# Antibody Fv variants against UPF0251 protein PCNPT3_11310

The target was UPF0251 protein PCNPT3_11310 from Psychromonas.

Target sequence (residues cited without a prefix): MRPKIKRHICPERGATFKAFKPNGIPLSKLKKIVLQKDELEAVRLVDMEALSQQDAALQMQISRQTFANILKASRKKITSALVLGGALFLETKEGYEQ

Starting Fv (heavy chain H: and light chain L:, each numbered sequentially): VH: EVQLVQSGAEVKKPGSSVKVSCKASGYSFSRSTISWVRQAPGQGLEWMGEIIIILDIIYYAQKFQGRVTITADESTSTAYMELSSLRSEDTAVYYCAREESFPIPALYWGQGTLVTVSS VL: NFMLTQPHSVSESPGKTVTISCTRSSGNIGRYSVQWYQQRPGSAPTTVIYRGDERPSGVPDRFSGSIDSSSNSASLTISGLKTEDEADYYCQSGDSYGRSKVFGGGTKLTVL

The two are predicted to dock like this:
């Protein structure tokens, strides 16, 4: 099994965060879309690692219906940021963001 | 060209609920963020929450969490704000506004809806 | 979790320039979107500046916005002041993720 994506600490508690944004536009001028930890994990398991939704849901220890909802929300956020020109913020855990 | 038209003034009793509508005209309702802001008599502006319509994401100010419900109906291009368990201090003008939008920020305000809570 | 502080009132003569400040209590103001709203008595607010320094269509170019990271503040500058500019002015900004918004307390501009 491939390792999970490394996490960063929460900005509200002195943490830093990782953002993906269009070049040439300051972050302060972009709509910010937060991708939650479970949303990033869902697209990683299904769209990057090619697990079935059932197997991905088992790995995340949630129901298949809950997984499908998370995956749908994740895909919508990512696609909207790319098509409409938003900034994606990765939700992080405690620790130093590189 | 973009207008936000709100429902009319209401008089309510303490403990009841009010639902204010905000009908948008003009371009692309689905790409809007509709926010709700209130202003008590003689006071400043207070943010209550917003809906990012295309993402179906709703944020609430912590002060109103549990009492406010924000929704939108894309088929009628109308946003709604419902405030429950009304108190006399909820007497205010309630505004809807289109604040930040992808990628063309159109910042428009509704005319306001006076809600009076009399005890 | 943060506050925006504005002067309670400012005044200036027609034709002059006024600057209204908006100081953020925590976090670097340059990382957040800052809006400015004008509210004339009895009227709904209107947007005069968004995203720190941009003007909506129809707002005169004598209205300008700026950000000063060293003082952690935003400013609204109105040059060539007119009597119709007499209004309350509010700044507004958000938190790191755009999940919550805060207004400043408002500044009453008097044109003498």
């Amino acid at each position: 099994m491939r390792p999970k994506i490394k996490r960063h600490i929460c900005p509200e508690r002195g943490a830093t965060f990782k953002a993906f944004k269009p070049n040439g536009i300051p972050l302060s001028k972009l709509k910010k879309i937060v991708l939650q930890k479970d949303e990033l994990e869902a697209v990683r398991l299904v769209d990057m690692e090619a697990l079935s939704q059932q197997d991905a849901a088992l790995q995340m220890q949630i129901s298949r219906q809950t997984f499908a909802n998370i995956l749908k929300a994740s895909r919508k956020k990512i696609t909207s940021a790319l098509v409409l020109g938003g900034a994606l913020f990765l939700e992080t855990k405690e620790g130093y963001e590189q | 060209e973009v207008q936000l038209v709100q429902s009319g003034a209401e008089v309510k009793k303490p403990g009841s609920s009010v639902k204010v509508s905000c009908k948008a005209s003009g371009y692309s309702f689905s790409r809007s963020t509709i926010s709700w802001v209130r202003q008590a008599p003689g006071q400043g502006l207070e943010w209550m929450g917003e809906i990012i319509i295309i993402l179906d994401i709703i944020y609430y100010a912590q002060k109103f969490q549990g009492r406010v419900t924000i929704t939108a109906d894309e088929s009628t291009s109308t946003a709604y704000m419902e405030l429950s368990s009304l108190r006399s201090e909820d007497t205010a003008v309630y505004y809807c506004a289109r604040e930040e939008s992808f990628p063309i920020p159109a910042l428009y305000w509704g005319q306001g809806t006076l809600v009076t809570v009399s005890s | 979790n943060f506050m925006l502080t504005q002067p309670h009132s400012v005044s200036e003569s027609p034709g002059k320039t006024v600057t209204i400040s908006c100081t953020r209590s925590s976090g670097n103001i340059g990382r957040y979107s800052v809006q400015w709203y004008q509210q004339r008595p009895g009227s709904a607010p209107t947007t005069v500046i968004y995203r720190g320094d941009e003007r909506p269509s129809g707002v005169p170019d004598r209205f300008s916005g700026s950000i000063d990271s060293s003082s952690n503040s935003a400013s609204l500058t109105i040059s060539g002041l007119k009597t119709e500019d007499e209004a309350d002015y509010y700044c507004q900004s958000g938190d790191s993720y755009g999940r919550s918004k805060v207004f400043g307390g408002g500044t009453k501009l008097t044109v003498l």

All structures and changes in binding described here were predicted by computation, not measured.

## Variant 1: L:Y97→S

The CDR-L3 replacement L:Y97→S ranked worse than the starting design, which served as the reference. The tyrosine had packed against P11, V34 and F89, whereas serine could not be placed reliably. In this background, the large ring probably helped cover a hydrophobic patch.

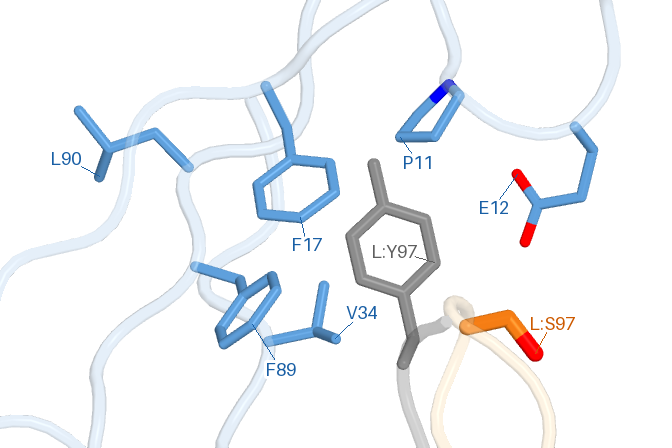
L:Y97→S overlaid on the reference pose near P11, V34 and F89, with the old side chain gray, the new one orange and target residues blue. Dashes in these pictures mark polar contacts in a single prediction; the text counts only contacts that most of the models share.

## Variant 2: H:T33→G and H:L55→H

Combining H:T33→G in CDR-H1 with H:L55→H in CDR-H2 gave a worse ranking. The threonine had hydrogen-bonded to K31, and the leucine had rested on I33, K76 and K77. Glycine lacks the hydroxyl and histidine is more polar than leucine, so either could have been responsible; the resulting geometry was uncertain.

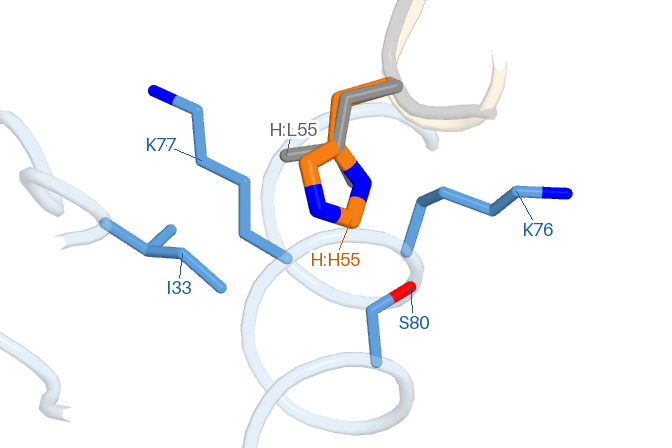
H:L55→H overlaid on the reference pose beside I33, K76 and K77.

## Variant 3: H:L55→D and L:Y97→F

The variant carrying H:L55→D and L:Y97→F ranked worse. Neither new residue had a dependable position. Phenylalanine retained the ring that had met P11, V34 and F89, while aspartate put a charge where leucine had touched the nonpolar I33. Aspartate seemed the likelier cause, but the effects were not separated.

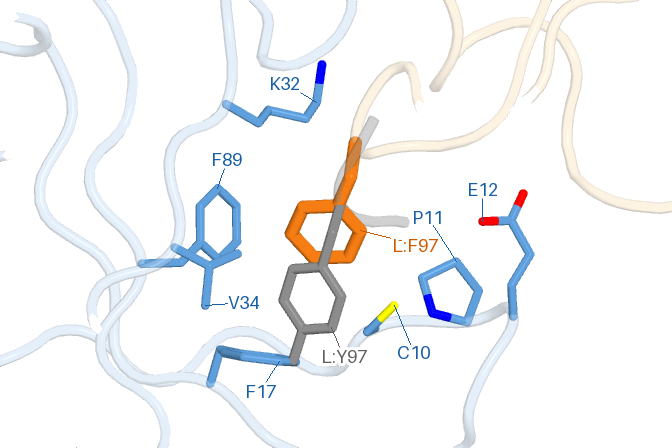
L:Y97→F with P11, F17, V34 and F89.

## Variant 4: H:F102→S and L:S33→G

Together, H:F102→S in CDR-H3 and L:S33→G in CDR-L1 ranked worse. H:F102 had lain against K31, I33 and L84, while L:S33 only grazed S28. Lost aromatic packing was a plausible explanation, although the pair yielded no trustworthy arrangement and glycine may have contributed.

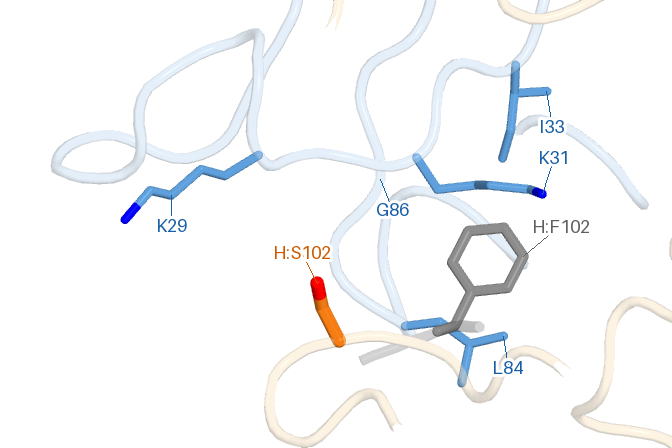
H:F102→S superimposed on the reference pose near K31, I33 and L84.

## Variant 5: L:E54→Q

In CDR-L2, L:E54→Q ranked worse. Glutamate had formed a salt bridge with K29, and the contacts of glutamine remained unresolved. Because the two side chains are nearly the same size, the result suggested that the negative charge mattered.

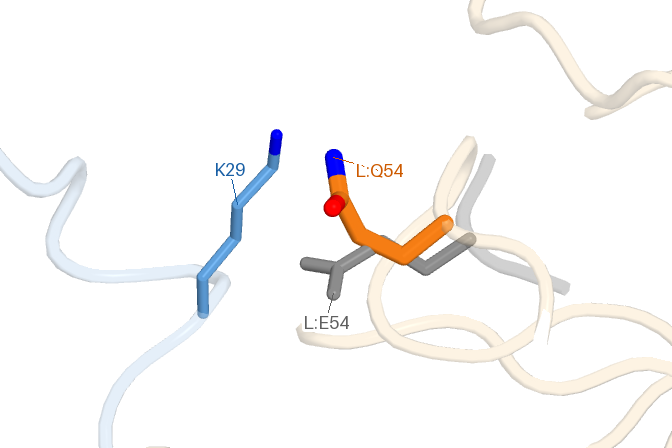
L:E54→Q beside K29.

## Variant 6: H:I57→R

The ranking worsened with H:I57→R in CDR-H2. Isoleucine had made only marginal contact with K77, and arginine was not positioned with confidence. A positive charge near that lysine may have been repelled.

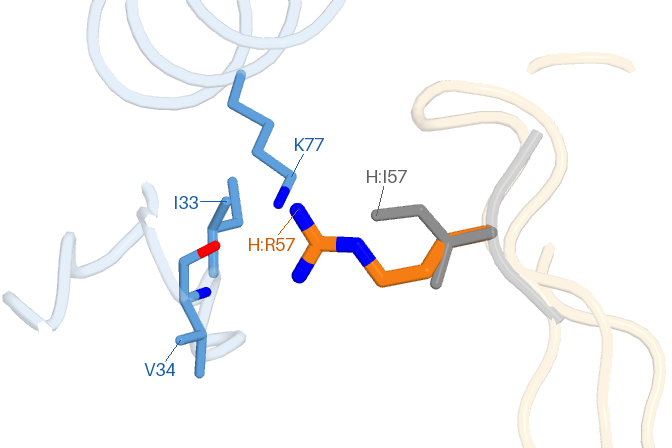
H:I57→R overlaid on the reference pose with I33, V34 and K77.

## Variant 7: H:L55→T

On its own, H:L55→T ranked worse. Leucine's packing on I33, K76 and K77 gave way to an uncertain fit. Lysines offer hydrocarbon stems as well as charged tips, so this surface probably preferred a nonpolar partner, consistent with the histidine and aspartate variants.

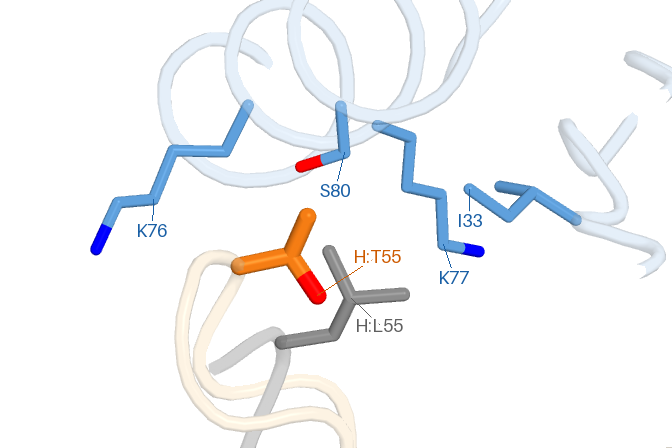
L55→T in the heavy chain, among target I33, K76, K77 and S80.

## Variant 8: H:E50→W

Introducing H:E50→W in CDR-H2 produced a worse-ranked variant. Glutamate had just reached K31, and no reliable placement emerged for tryptophan. That slight contact explained little, though added bulk or the loss of a charge near the lysine could have mattered.

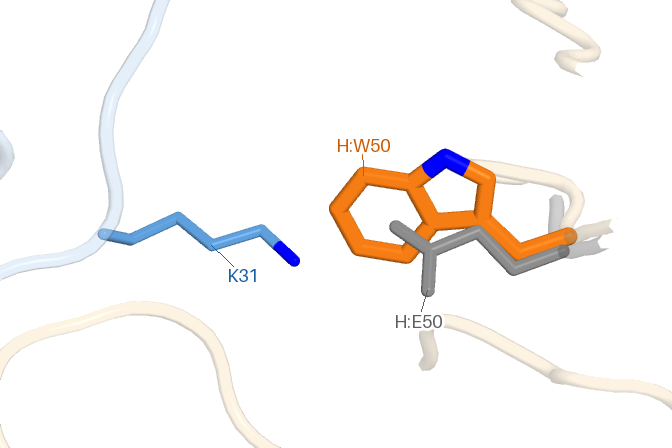
H:E50→W superimposed on the reference pose near K31.

## Variant 9: L:Y97→N

With L:Y97→N, the design ranked worse. The model could not settle where asparagine sat. Like serine, it was presumably too small and polar to replace the ring against P11, V34 and F89 in the starting background.

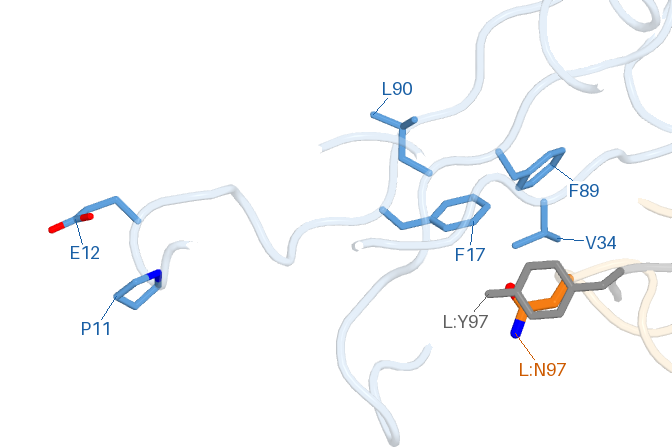
L:Y97→N near P11, F17, V34 and F89.

## Variant 10: H:I54→L and L:S33→M

Pairing H:I54→L in CDR-H2 with L:S33→M in CDR-L1 ranked better, and this variant became the reference. Isoleucine had only brushed K76 and L84, whereas leucine packed on K76 and made a backbone hydrogen bond to it. Methionine exchanged serine's faint touch on S28 for packing against K29 and L30. Both positions thus gained fuller contacts, and either or both could have supplied the improvement.

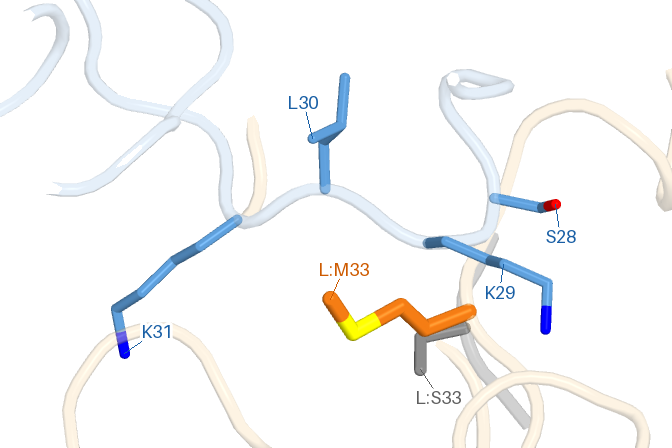
L:S33→M alongside S28, K29, L30 and K31.

## Variant 11: H:F102→S

Made alone in the new reference, H:F102→S ranked far worse. The phenyl ring had packed against K31, I33 and L84, and serine had no well-defined placement. This single replacement implicated the ring as a hydrophobic anchor for which a small polar group was a poor substitute.

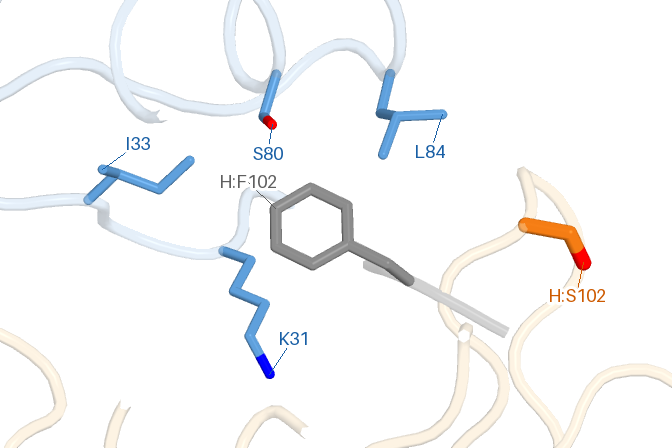
H:F102→S overlaid on the reference pose with K31, I33, S80 and L84.

## Variant 12: L:Y32→N

The CDR-L1 replacement L:Y32→N ranked far better and was carried into the reference. Tyrosine had merely skimmed S28 and K32, while asparagine hydrogen-bonded to K32. A compact polar side chain apparently suited this site better than a loosely engaged ring, even though L:R51 lost its hydrogen bond to the K29 backbone.

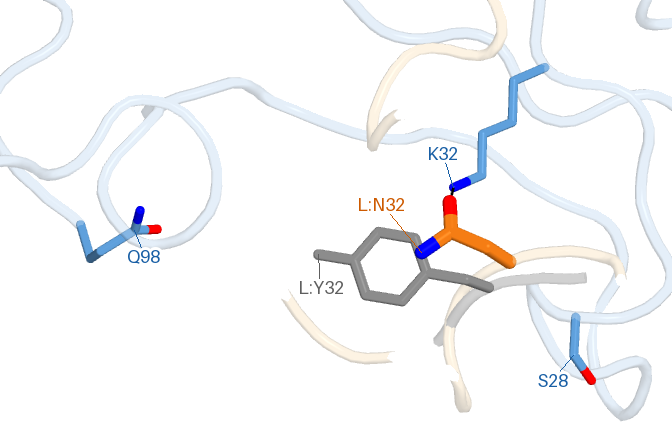
L:Y32→N with S28, K32 and Q98.

## Variant 13: L:M33→S and L:Y97→S

The combination of L:M33→S and L:Y97→S ranked worse. At L:33, packing on K29 and L30 dwindled to a light contact with S28. L:Y97, which by now lay against A15, F17 and F89, became a serine that scarcely reached K32, V34 and Y96. L:R51 regained its bond to the K29 backbone, but this seemingly did not offset the packing lost at the two sites.

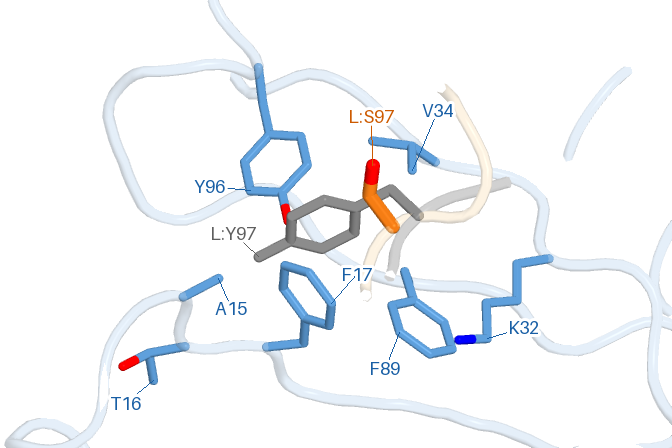
L:Y97→S with A15, F17, K32, V34, F89 and Y96.

## Variant 14: L:N32→S and L:Y97→S

With L:N32→S and L:Y97→S, the variant ranked about the same, and the reference was retained. L:S32 preserved the hydrogen bond to K32, while L:S97 kept packing on F17 but not on A15 or F89. The tyrosine therefore appeared less important than it had been at the start. This also pointed to the loss of methionine as the main cost in variant 13, although compensation by L:S32 could not be excluded.

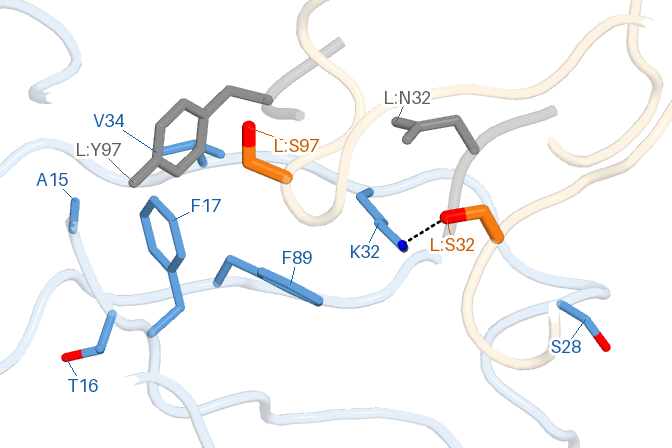
L:N32→S and L:Y97→S with A15, F17, K32 and F89.

## Variant 15: L:E54→W

A worse ranking followed L:E54→W. The salt bridge to K29 disappeared, and tryptophan made no consistent contact with the target. H:F102 also lost its packing on I33, as did L:M33 on K29, although L:R51 recovered its bond to the K29 backbone. As with glutamine, the missing charge was a likely cause.

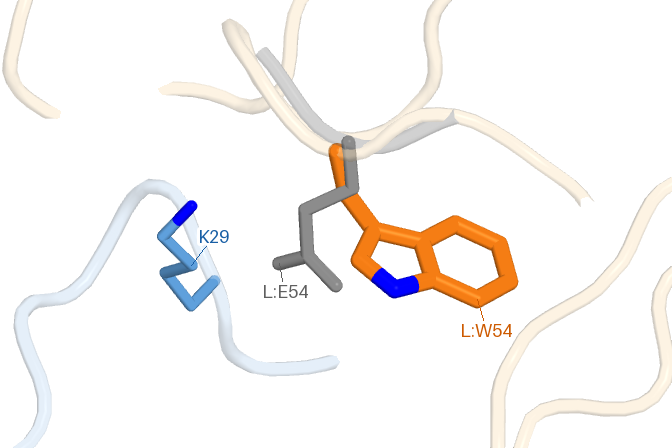
L:E54→W shown with K29.

## Variant 16: L:R31→D

In CDR-L1, L:R31→D ranked better and became part of the reference. Both residues packed on L27 and made a backbone hydrogen bond to K32, so the contacts did not explain the gain. Reversing the charge may have improved longer-range electrostatics with the stretch containing K29, K31 and K32.

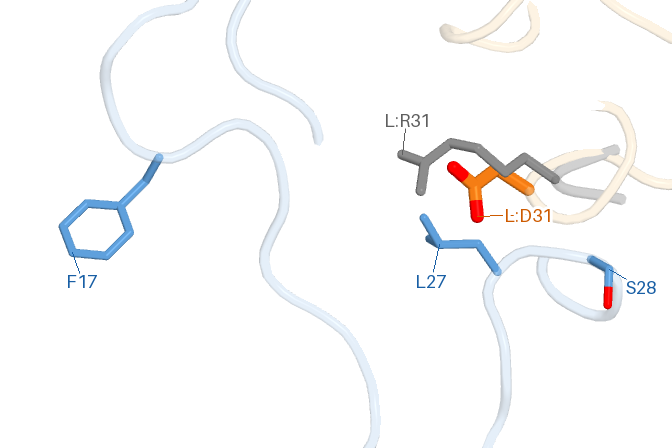
L:R31→D with F17, L27 and S28.

## The resulting design

Variant 16 was the best overall, carrying H:I54→L, L:R31→D, L:Y32→N and L:S33→M. It ranked far better than the start, and its interface was predicted with moderate confidence.

Final Fv: VH: EVQLVQSGAEVKKPGSSVKVSCKASGYSFSRSTISWVRQAPGQGLEWMGEIIILLDIIYYAQKFQGRVTITADESTSTAYMELSSLRSEDTAVYYCAREESFPIPALYWGQGTLVTVSS VL: NFMLTQPHSVSESPGKTVTISCTRSSGNIGDNMVQWYQQRPGSAPTTVIYRGDERPSGVPDRFSGSIDSSSNSASLTISGLKTEDEADYYCQSGDSYGRSKVFGGGTKLTVL

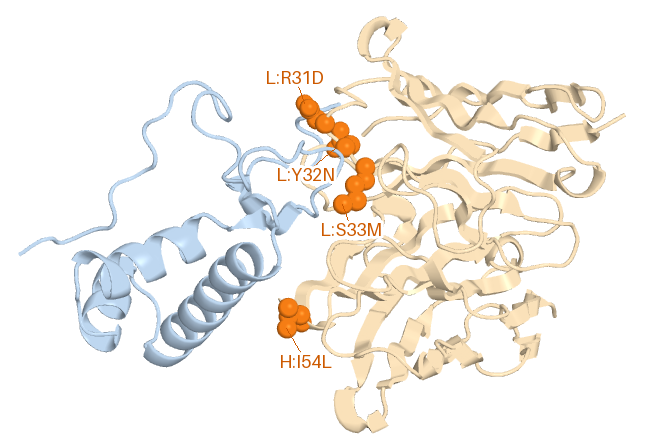
The final complex, with the target pale blue, the binder pale orange and side chains differing from the start as orange spheres.

## What the target wanted from a binder

The predictions favored acidic and small polar residues facing the target's lysine-rich stretch. In the final model, L:D53 and L:E54 formed salt bridges with K29, and H:E99 with K31. Aspartate was preferred to arginine at L:31, and either asparagine or serine at L:32 could hydrogen-bond to K32.

They also favored nonpolar packing, most clearly phenylalanine at H:102 against K31, I33 and L84, and leucine at H:55 against I33, K76 and K77. Methionine at L:33 and leucine at H:54 helped as a pair. Tyrosine at L:97, against F89, mattered at the start but appeared more replaceable later.

The changes to avoid, by these predictions, were polar residues at H:55 or H:102, loss of the acid at L:54, arginine at H:57, and bulky aromatics at H:50 or L:32.